Q: The binder covers a patch of strands and loops, with a helix alongside, on the bacterial enzyme 2,3,4,5-tetrahydropyridine-2,6-dicarboxylate N-acetyltransferase.

The target sequence is: MDIKERLARHLGKTPNISAAAFVAPNATVHGDVKLGALSSVWYGCVLRGDINTIEIGEGSNIQDLAMVHLADDYGVKVGNYTTIGHSAIIHACTIGDECLIGMGATILDGAVIGDHCIVGANALVTQRFVAPAGSMILGSPAKVVRPLKETELQGLRAWAEKYVEVAKAHAARLG

The starting minibinder, 75 residues long, is: STPLYRELIAELDGLIAEYYEIVQLFAASEGEAEAEYAEELDEVVEEMMEVVAEYNAASDDPMTDGELLNRMFMQ

How are its mutants judged?

A: Each is built on the best design so far, called the reference, and compared with it. All structures and binding outcomes here are computed, not measured, and the rankings come from a model's scoring of the interface.

Q: What does Leu69Met do, in the binder's third helix?

A: Predicted affinity decreases sharply. Leucine nestles among target Ile118, Glu152, Gly155 and Leu156, whereas methionine keeps only Ile118, and contacts elsewhere with target Lys149 and Thr151 disappear. Both side chains are hydrophobic, so leucine's branched shape probably matters.

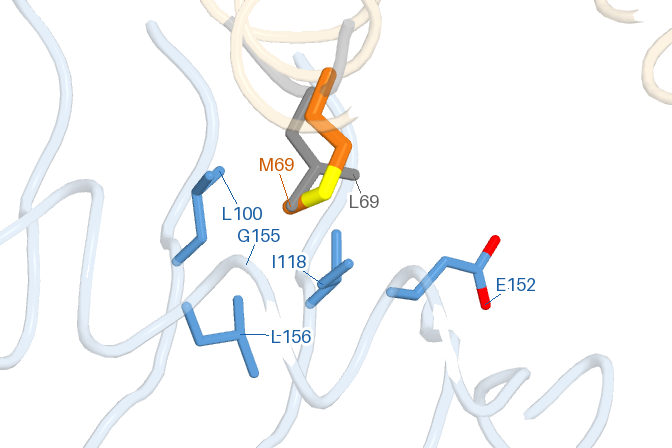
Leu69Met, with the old side chain gray, the new one orange, and target residues including Ile118 and Leu156 blue. The close-ups each come from a single predicted structure, whose polar contacts are dashed; some don't hold up in repeat predictions, and the text doesn't count them.

Q: And Glu34Asp, in the second helix?

A: It ranks far lower. Glutamate lies against target Lys143 and forms a salt bridge with it, but the mutant cannot be placed reliably on the target. Aspartate keeps the charge and is a carbon shorter, which suggests that reach is important.

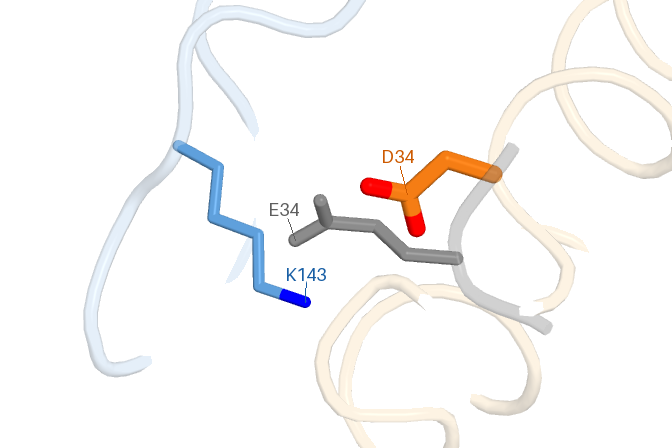
Glu34Asp beside target Lys143.

Q: How does Leu69Ile compare?

A: It is far inferior by the score. Of leucine's target partners only Glu152 remains, and binder Val45 loses target Lys149. Isoleucine is the same size but branches nearer the backbone, so, as with methionine, hydrophobicity without the matching shape seems insufficient.

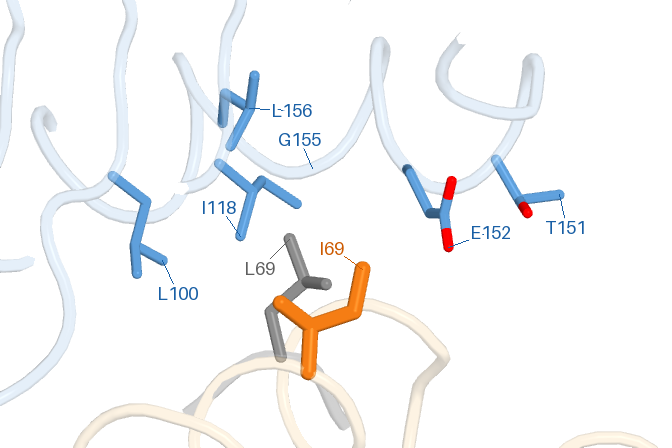
Leu69Ile among target Ile118, Glu152, Gly155 and Leu156.

Q: What about Glu67Tyr, in the third helix?

A: Predicted affinity is much lower. Glutamate pairs with the positive charge of target Lys162, while the neutral tyrosine finds no lasting partner. Binder Asp65, Leu69 and Met74 also lose contacts, so the salt bridge may help seat this helix.

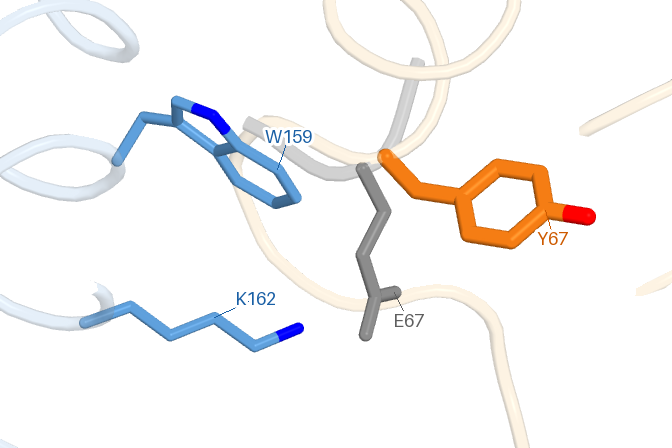
Glu67Tyr near target Trp159 and Lys162.

Q: What happens with Asn70Leu, a turn further along?

A: It is predicted to be very harmful. Either residue rests against target Trp159, but with leucine the binder loses the salt bridge to target Lys162, along with Leu69's contact with target Leu156 and Val45's with target Lys149. A greasier neighbour for tryptophan looks reasonable, yet it may shift the helix.

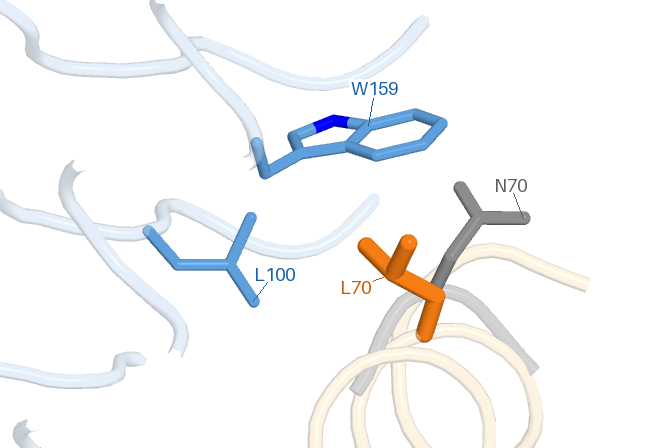
Asn70Leu with target Leu100 and Trp159.

Q: And Tyr19Ala+Asp65His, in the first and third helices?

A: The pair ranks far below the reference. Tyr19 originally touches target Leu138, and Asp65 target Thr151; the mutant has no dependable docked arrangement. An aromatic ring and a negative charge go at once, so neither mutation can be blamed alone.

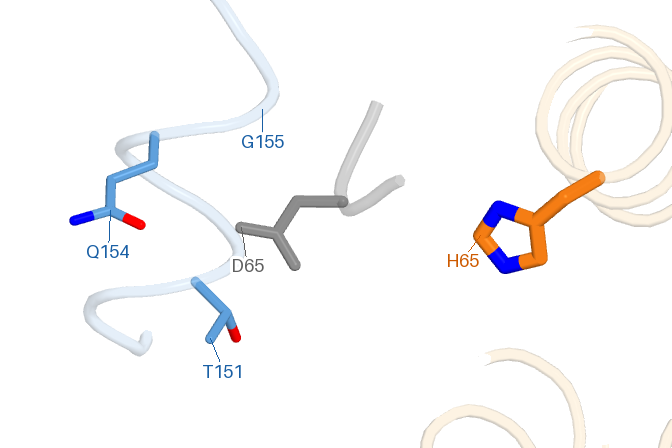
Asp65His, overlaid on the reference pose, near target Thr151, Gln154 and Gly155.

Q: How does Asn70Val fare?

A: Predicted affinity decreases greatly. Valine still meets target Trp159, but binder Val45 and Asp65 part from target Lys149 and Thr151, respectively. Both hydrophobic replacements keep the local contact and lose others, suggesting that asparagine's polarity or shape supports the wider fit.

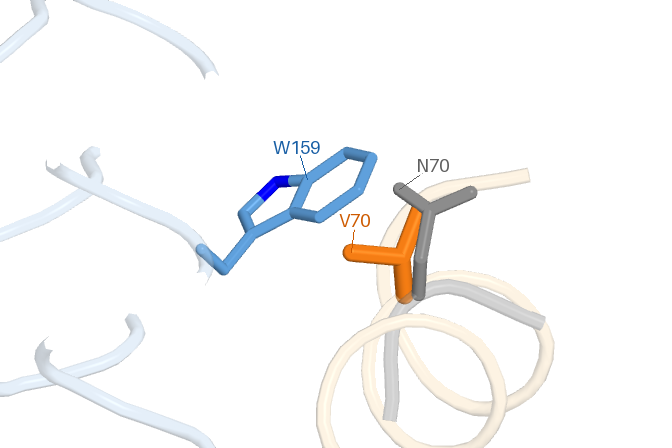
Asn70Val beside target Trp159.

Q: What comes of Phe26Trp+Ala27Gln, in the first helix?

A: This mutant is inferior by the score. Tryptophan adds target Leu138 to the ring's contacts, and glutamine touches target Gly139 and hydrogen-bonds to the backbone of Ser140 and Pro141. However, binder positions 26, 27 and 29 lose their backbone hydrogen bonds to target Lys143, and Tyr20 loses its bond to target Ala121. The added bulk apparently costs more than it brings.

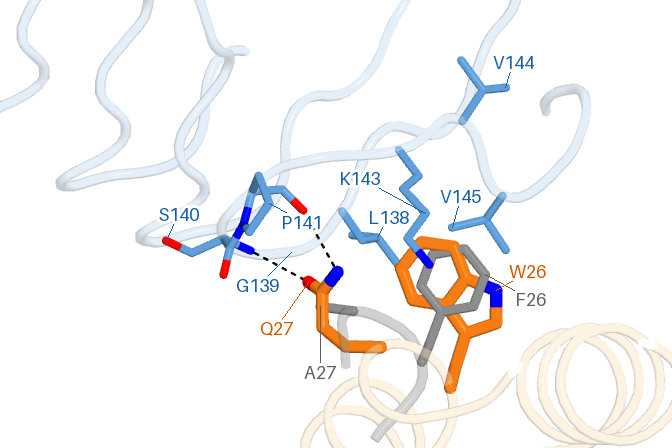
Phe26Trp+Ala27Gln along target Leu138, Ser140, Pro141 and Lys143.

Q: What does Tyr19Leu do?

A: Predicted affinity increases, and this mutant becomes the reference. Leucine gives up tyrosine's contact with target Leu138 and has no stable target partner. The gains appear in the second helix, where binder Leu41, Asp42 and Met49 settle against target Val145, Arg146 and Lys149, respectively. A medium-sized hydrophobic residue may let the binder sit closer.

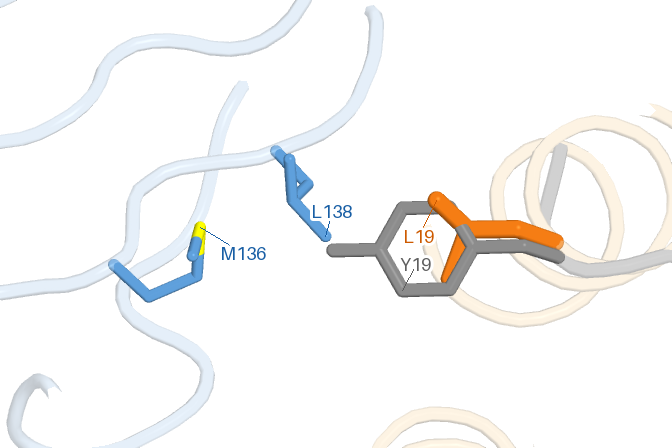
Tyr19Leu near target Met136 and Leu138.

Q: And Phe26Tyr?

A: It ranks much lower. Phenylalanine lies against target Lys143 and Val145, with a backbone hydrogen bond to the lysine; with tyrosine, the binder's placement becomes uncertain. The extra hydroxyl may lack room or a polar partner.

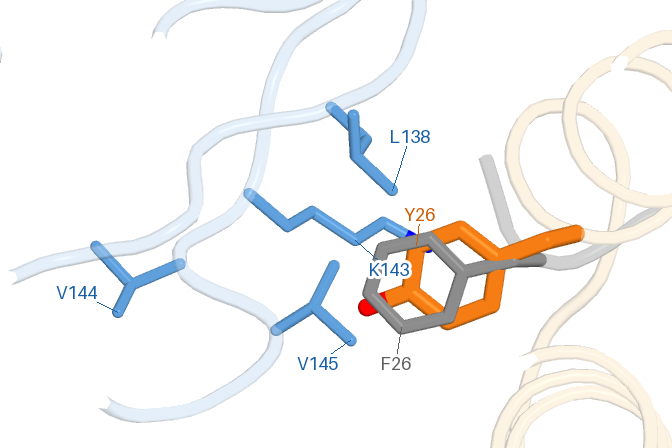
Phe26Tyr with target Leu138, Lys143 and Val145.

Q: What about Met74Leu, in the third helix?

A: It is superior by the score and joins Tyr19Leu in the reference. Leucine keeps target Leu100 and Gly102, loses Gly85, and picks up Thr83 and Trp159. Its branched, less flexible side chain plausibly fits better between the target's strands and helix.

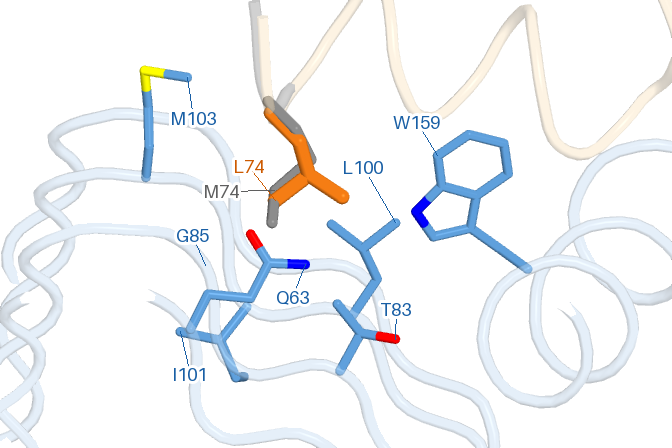
Met74Leu among target Thr83, Gly85, Leu100 and Trp159.

Q: How does Val23Leu+Ser29Asp fare, in the first helix and the following loop?

A: Predicted affinity is far lower. In the reference, Val23 sits on target Leu138 and Ser29 makes a backbone hydrogen bond to target Lys143. The mutant yields no convincing complex. Crowding by leucine or a loop disturbed by aspartate could be responsible, but the effects cannot be separated.

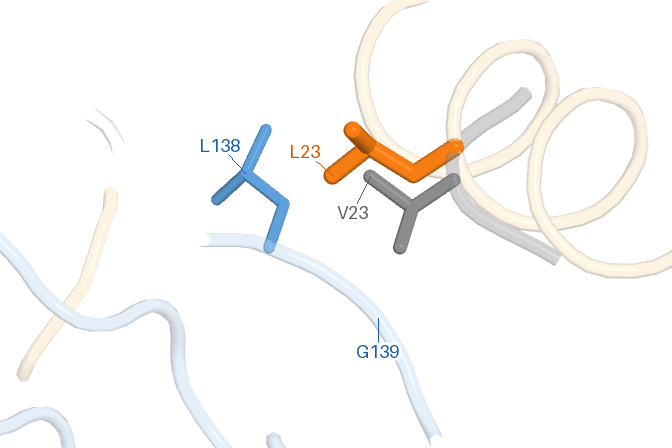
Val23Leu beside target Leu138 and Gly139.

Q: And Gln75Leu, at the binder's C-terminus?

A: It is predicted to be harmful. Both side chains merely graze target Met103, while binder Val45 loses its contact with target Lys149. The local contacts do not explain this result.

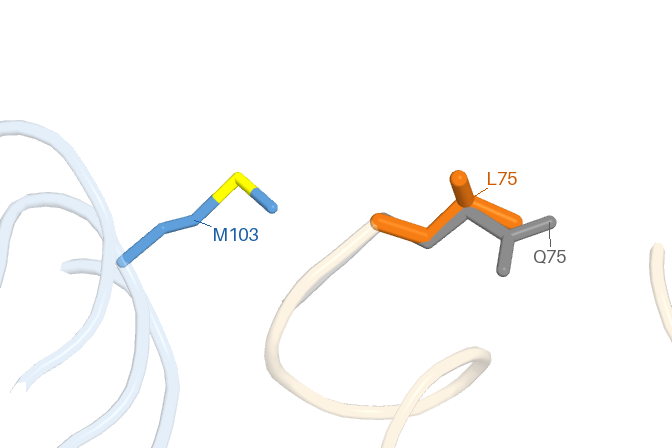
Gln75Leu near target Met103.

Q: What happens with Ala27Ser+Asp65Gln?

A: Predicted affinity is essentially unchanged, so the reference stays. Serine preserves alanine's contacts with target Gly139 and Lys143 and adds hydrogen bonds to the backbone of Ser140 and Pro141. Glutamine touches target Thr151 as aspartate does. The new bonds may only repay the cost of displacing water, or the mutations may offset each other.

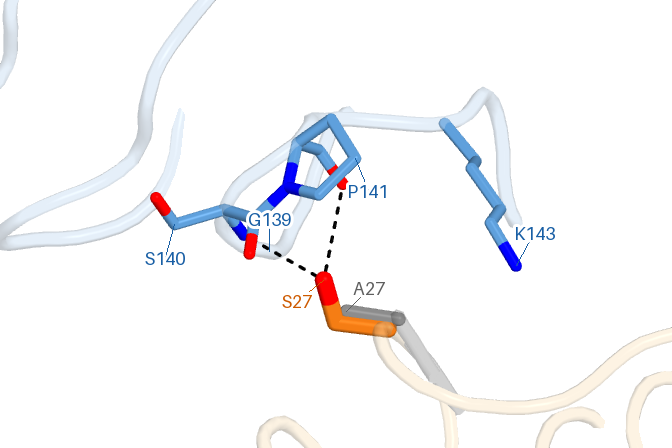
Ala27Ser with target Gly139, Ser140, Pro141 and Lys143.

Q: What does Val23His do?

A: The mutant is far inferior by the score. Valine offers a compact hydrophobic surface to target Leu138, and with histidine no trustworthy pose emerges. Together with the mutant containing Val23Leu, this hints at little room for a larger residue.

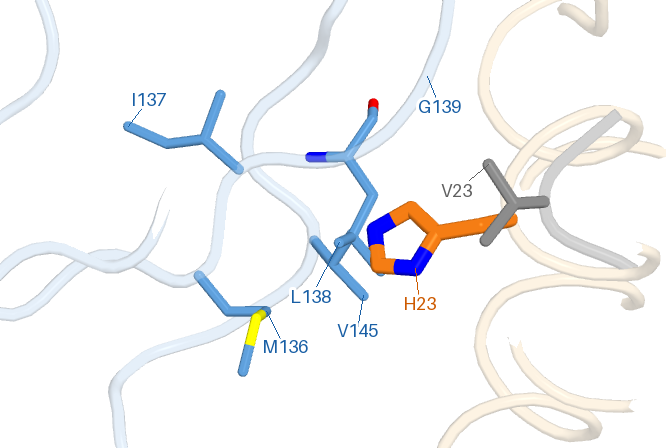
Val23His, overlaid on the reference pose, near target Met136, Leu138 and Val145.

Q: How about Glu46Asp+Phe73Leu, in the second and third helices?

A: Predicted affinity decreases steeply. In the reference, Glu46 forms a salt bridge with target Lys149, while Phe73 covers target Leu100, Ile118, Gly120 and Met136 and bonds backbone to backbone with Met103. The mutant has no well-defined position. Either the shorter acid or the missing ring could account for that.

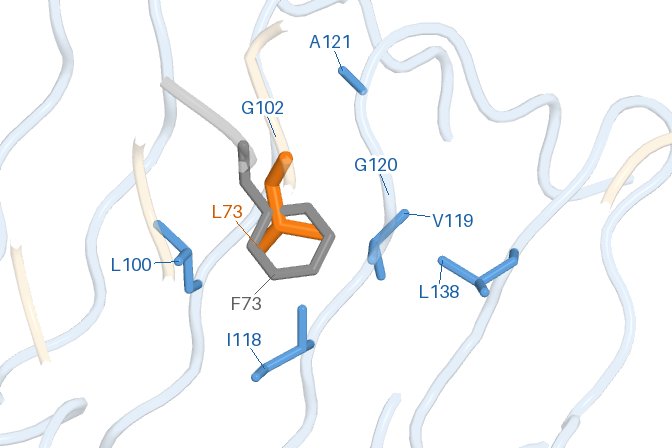
Phe73Leu among target Leu100, Ile118 and Gly120.

Q: And Glu46Gln?

A: It ranks far lower. Glutamine is about the size of glutamate but lacks the charge for a salt bridge with target Lys149, and the binder no longer docks with any certainty. This single mutation points to a need for negative charge here.

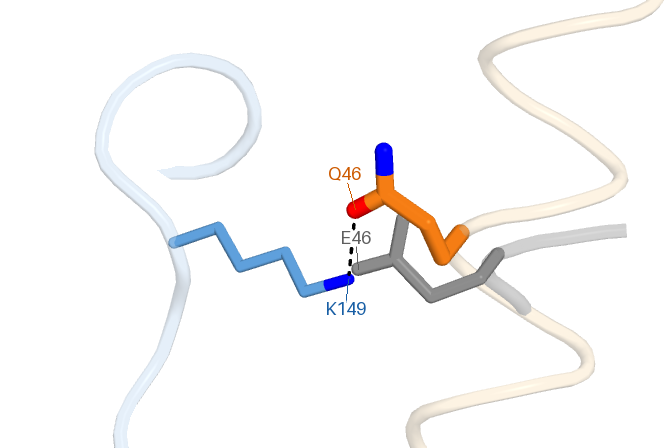
Glu46Gln beside target Lys149.

Q: What comes of Gln24Pro+Met49Leu, in the first and second helices?

A: Predicted affinity is higher, and both mutations enter the reference. Position 24 has no persistent target contact before or after. Met49 leans on target Lys149, whereas leucine only brushes Lys149 and Thr151. Meanwhile binder Leu41 gains target Leu138, and Glu46 now lies against Lys149. Proline, which usually strains a helix, may adjust its shape, or leucine may make room for Glu46; neither is isolated.

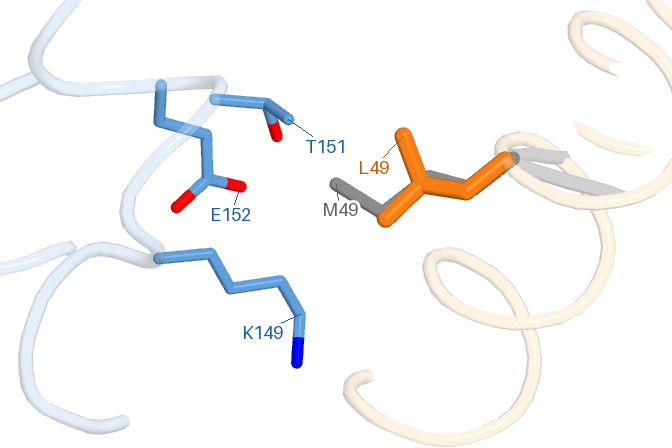
Met49Leu near target Lys149, Thr151 and Glu152.

Q: Which design ranks highest overall?

A: The one carrying Tyr19Leu+Gln24Pro+Met49Leu+Met74Leu, whose predicted affinity is far higher than that of the start.

Its sequence is: STPLYRELIAELDGLIAELYEIVPLFAASEGEAEAEYAEELDEVVEEMLEVVAEYNAASDDPMTDGELLNRMFLQ

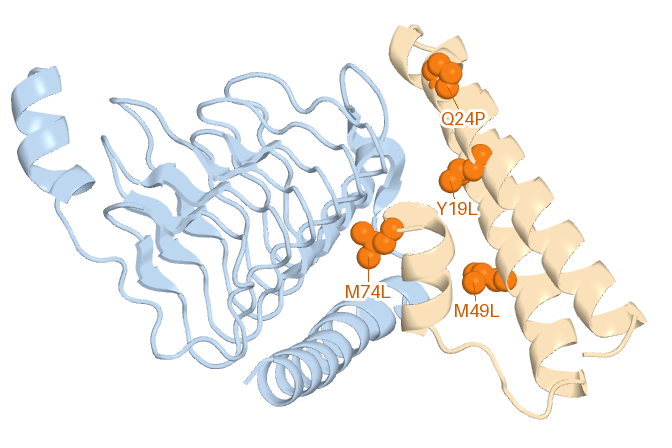
The whole final complex, with the target pale blue, the binder pale orange, and side chains that differ from the start as orange spheres.

Q: What does this target want from a binder?

A: The predictions favor closely fitted hydrophobic side chains on the third helix: Leu69 between target Ile118 and Leu156, Phe73 across target Leu100, Ile118 and Met136, and Leu74 against target Thr83 and Leu100. Beside target Trp159, they prefer asparagine at position 70 to leucine or valine.

They also favor acids facing the target's basic residues: binder Glu34 with Lys143, Asp42 with Arg146 and Lys149, Glu46 with Lys149, and Glu67 with Lys162. On the first helix, the preferred arrangement has a compact Val23 on target Leu138, Phe26 on target Val145, and intact hydrogen bonds from Tyr20 to target Ala121 and from the backbone at 26, 27 and nearby 29 to target Lys143. Residues with little direct contact count too, with leucine favored at 19, and Pro24 and Leu49 as a pair.

The predictions argue against shortening Glu34, removing the charge at 46 or 67, reshaping Leu69, or enlarging the residues at 23 and 26. They favor a substitution when the rest of the interface holds together around it, and extra local contacts alone are no guarantee.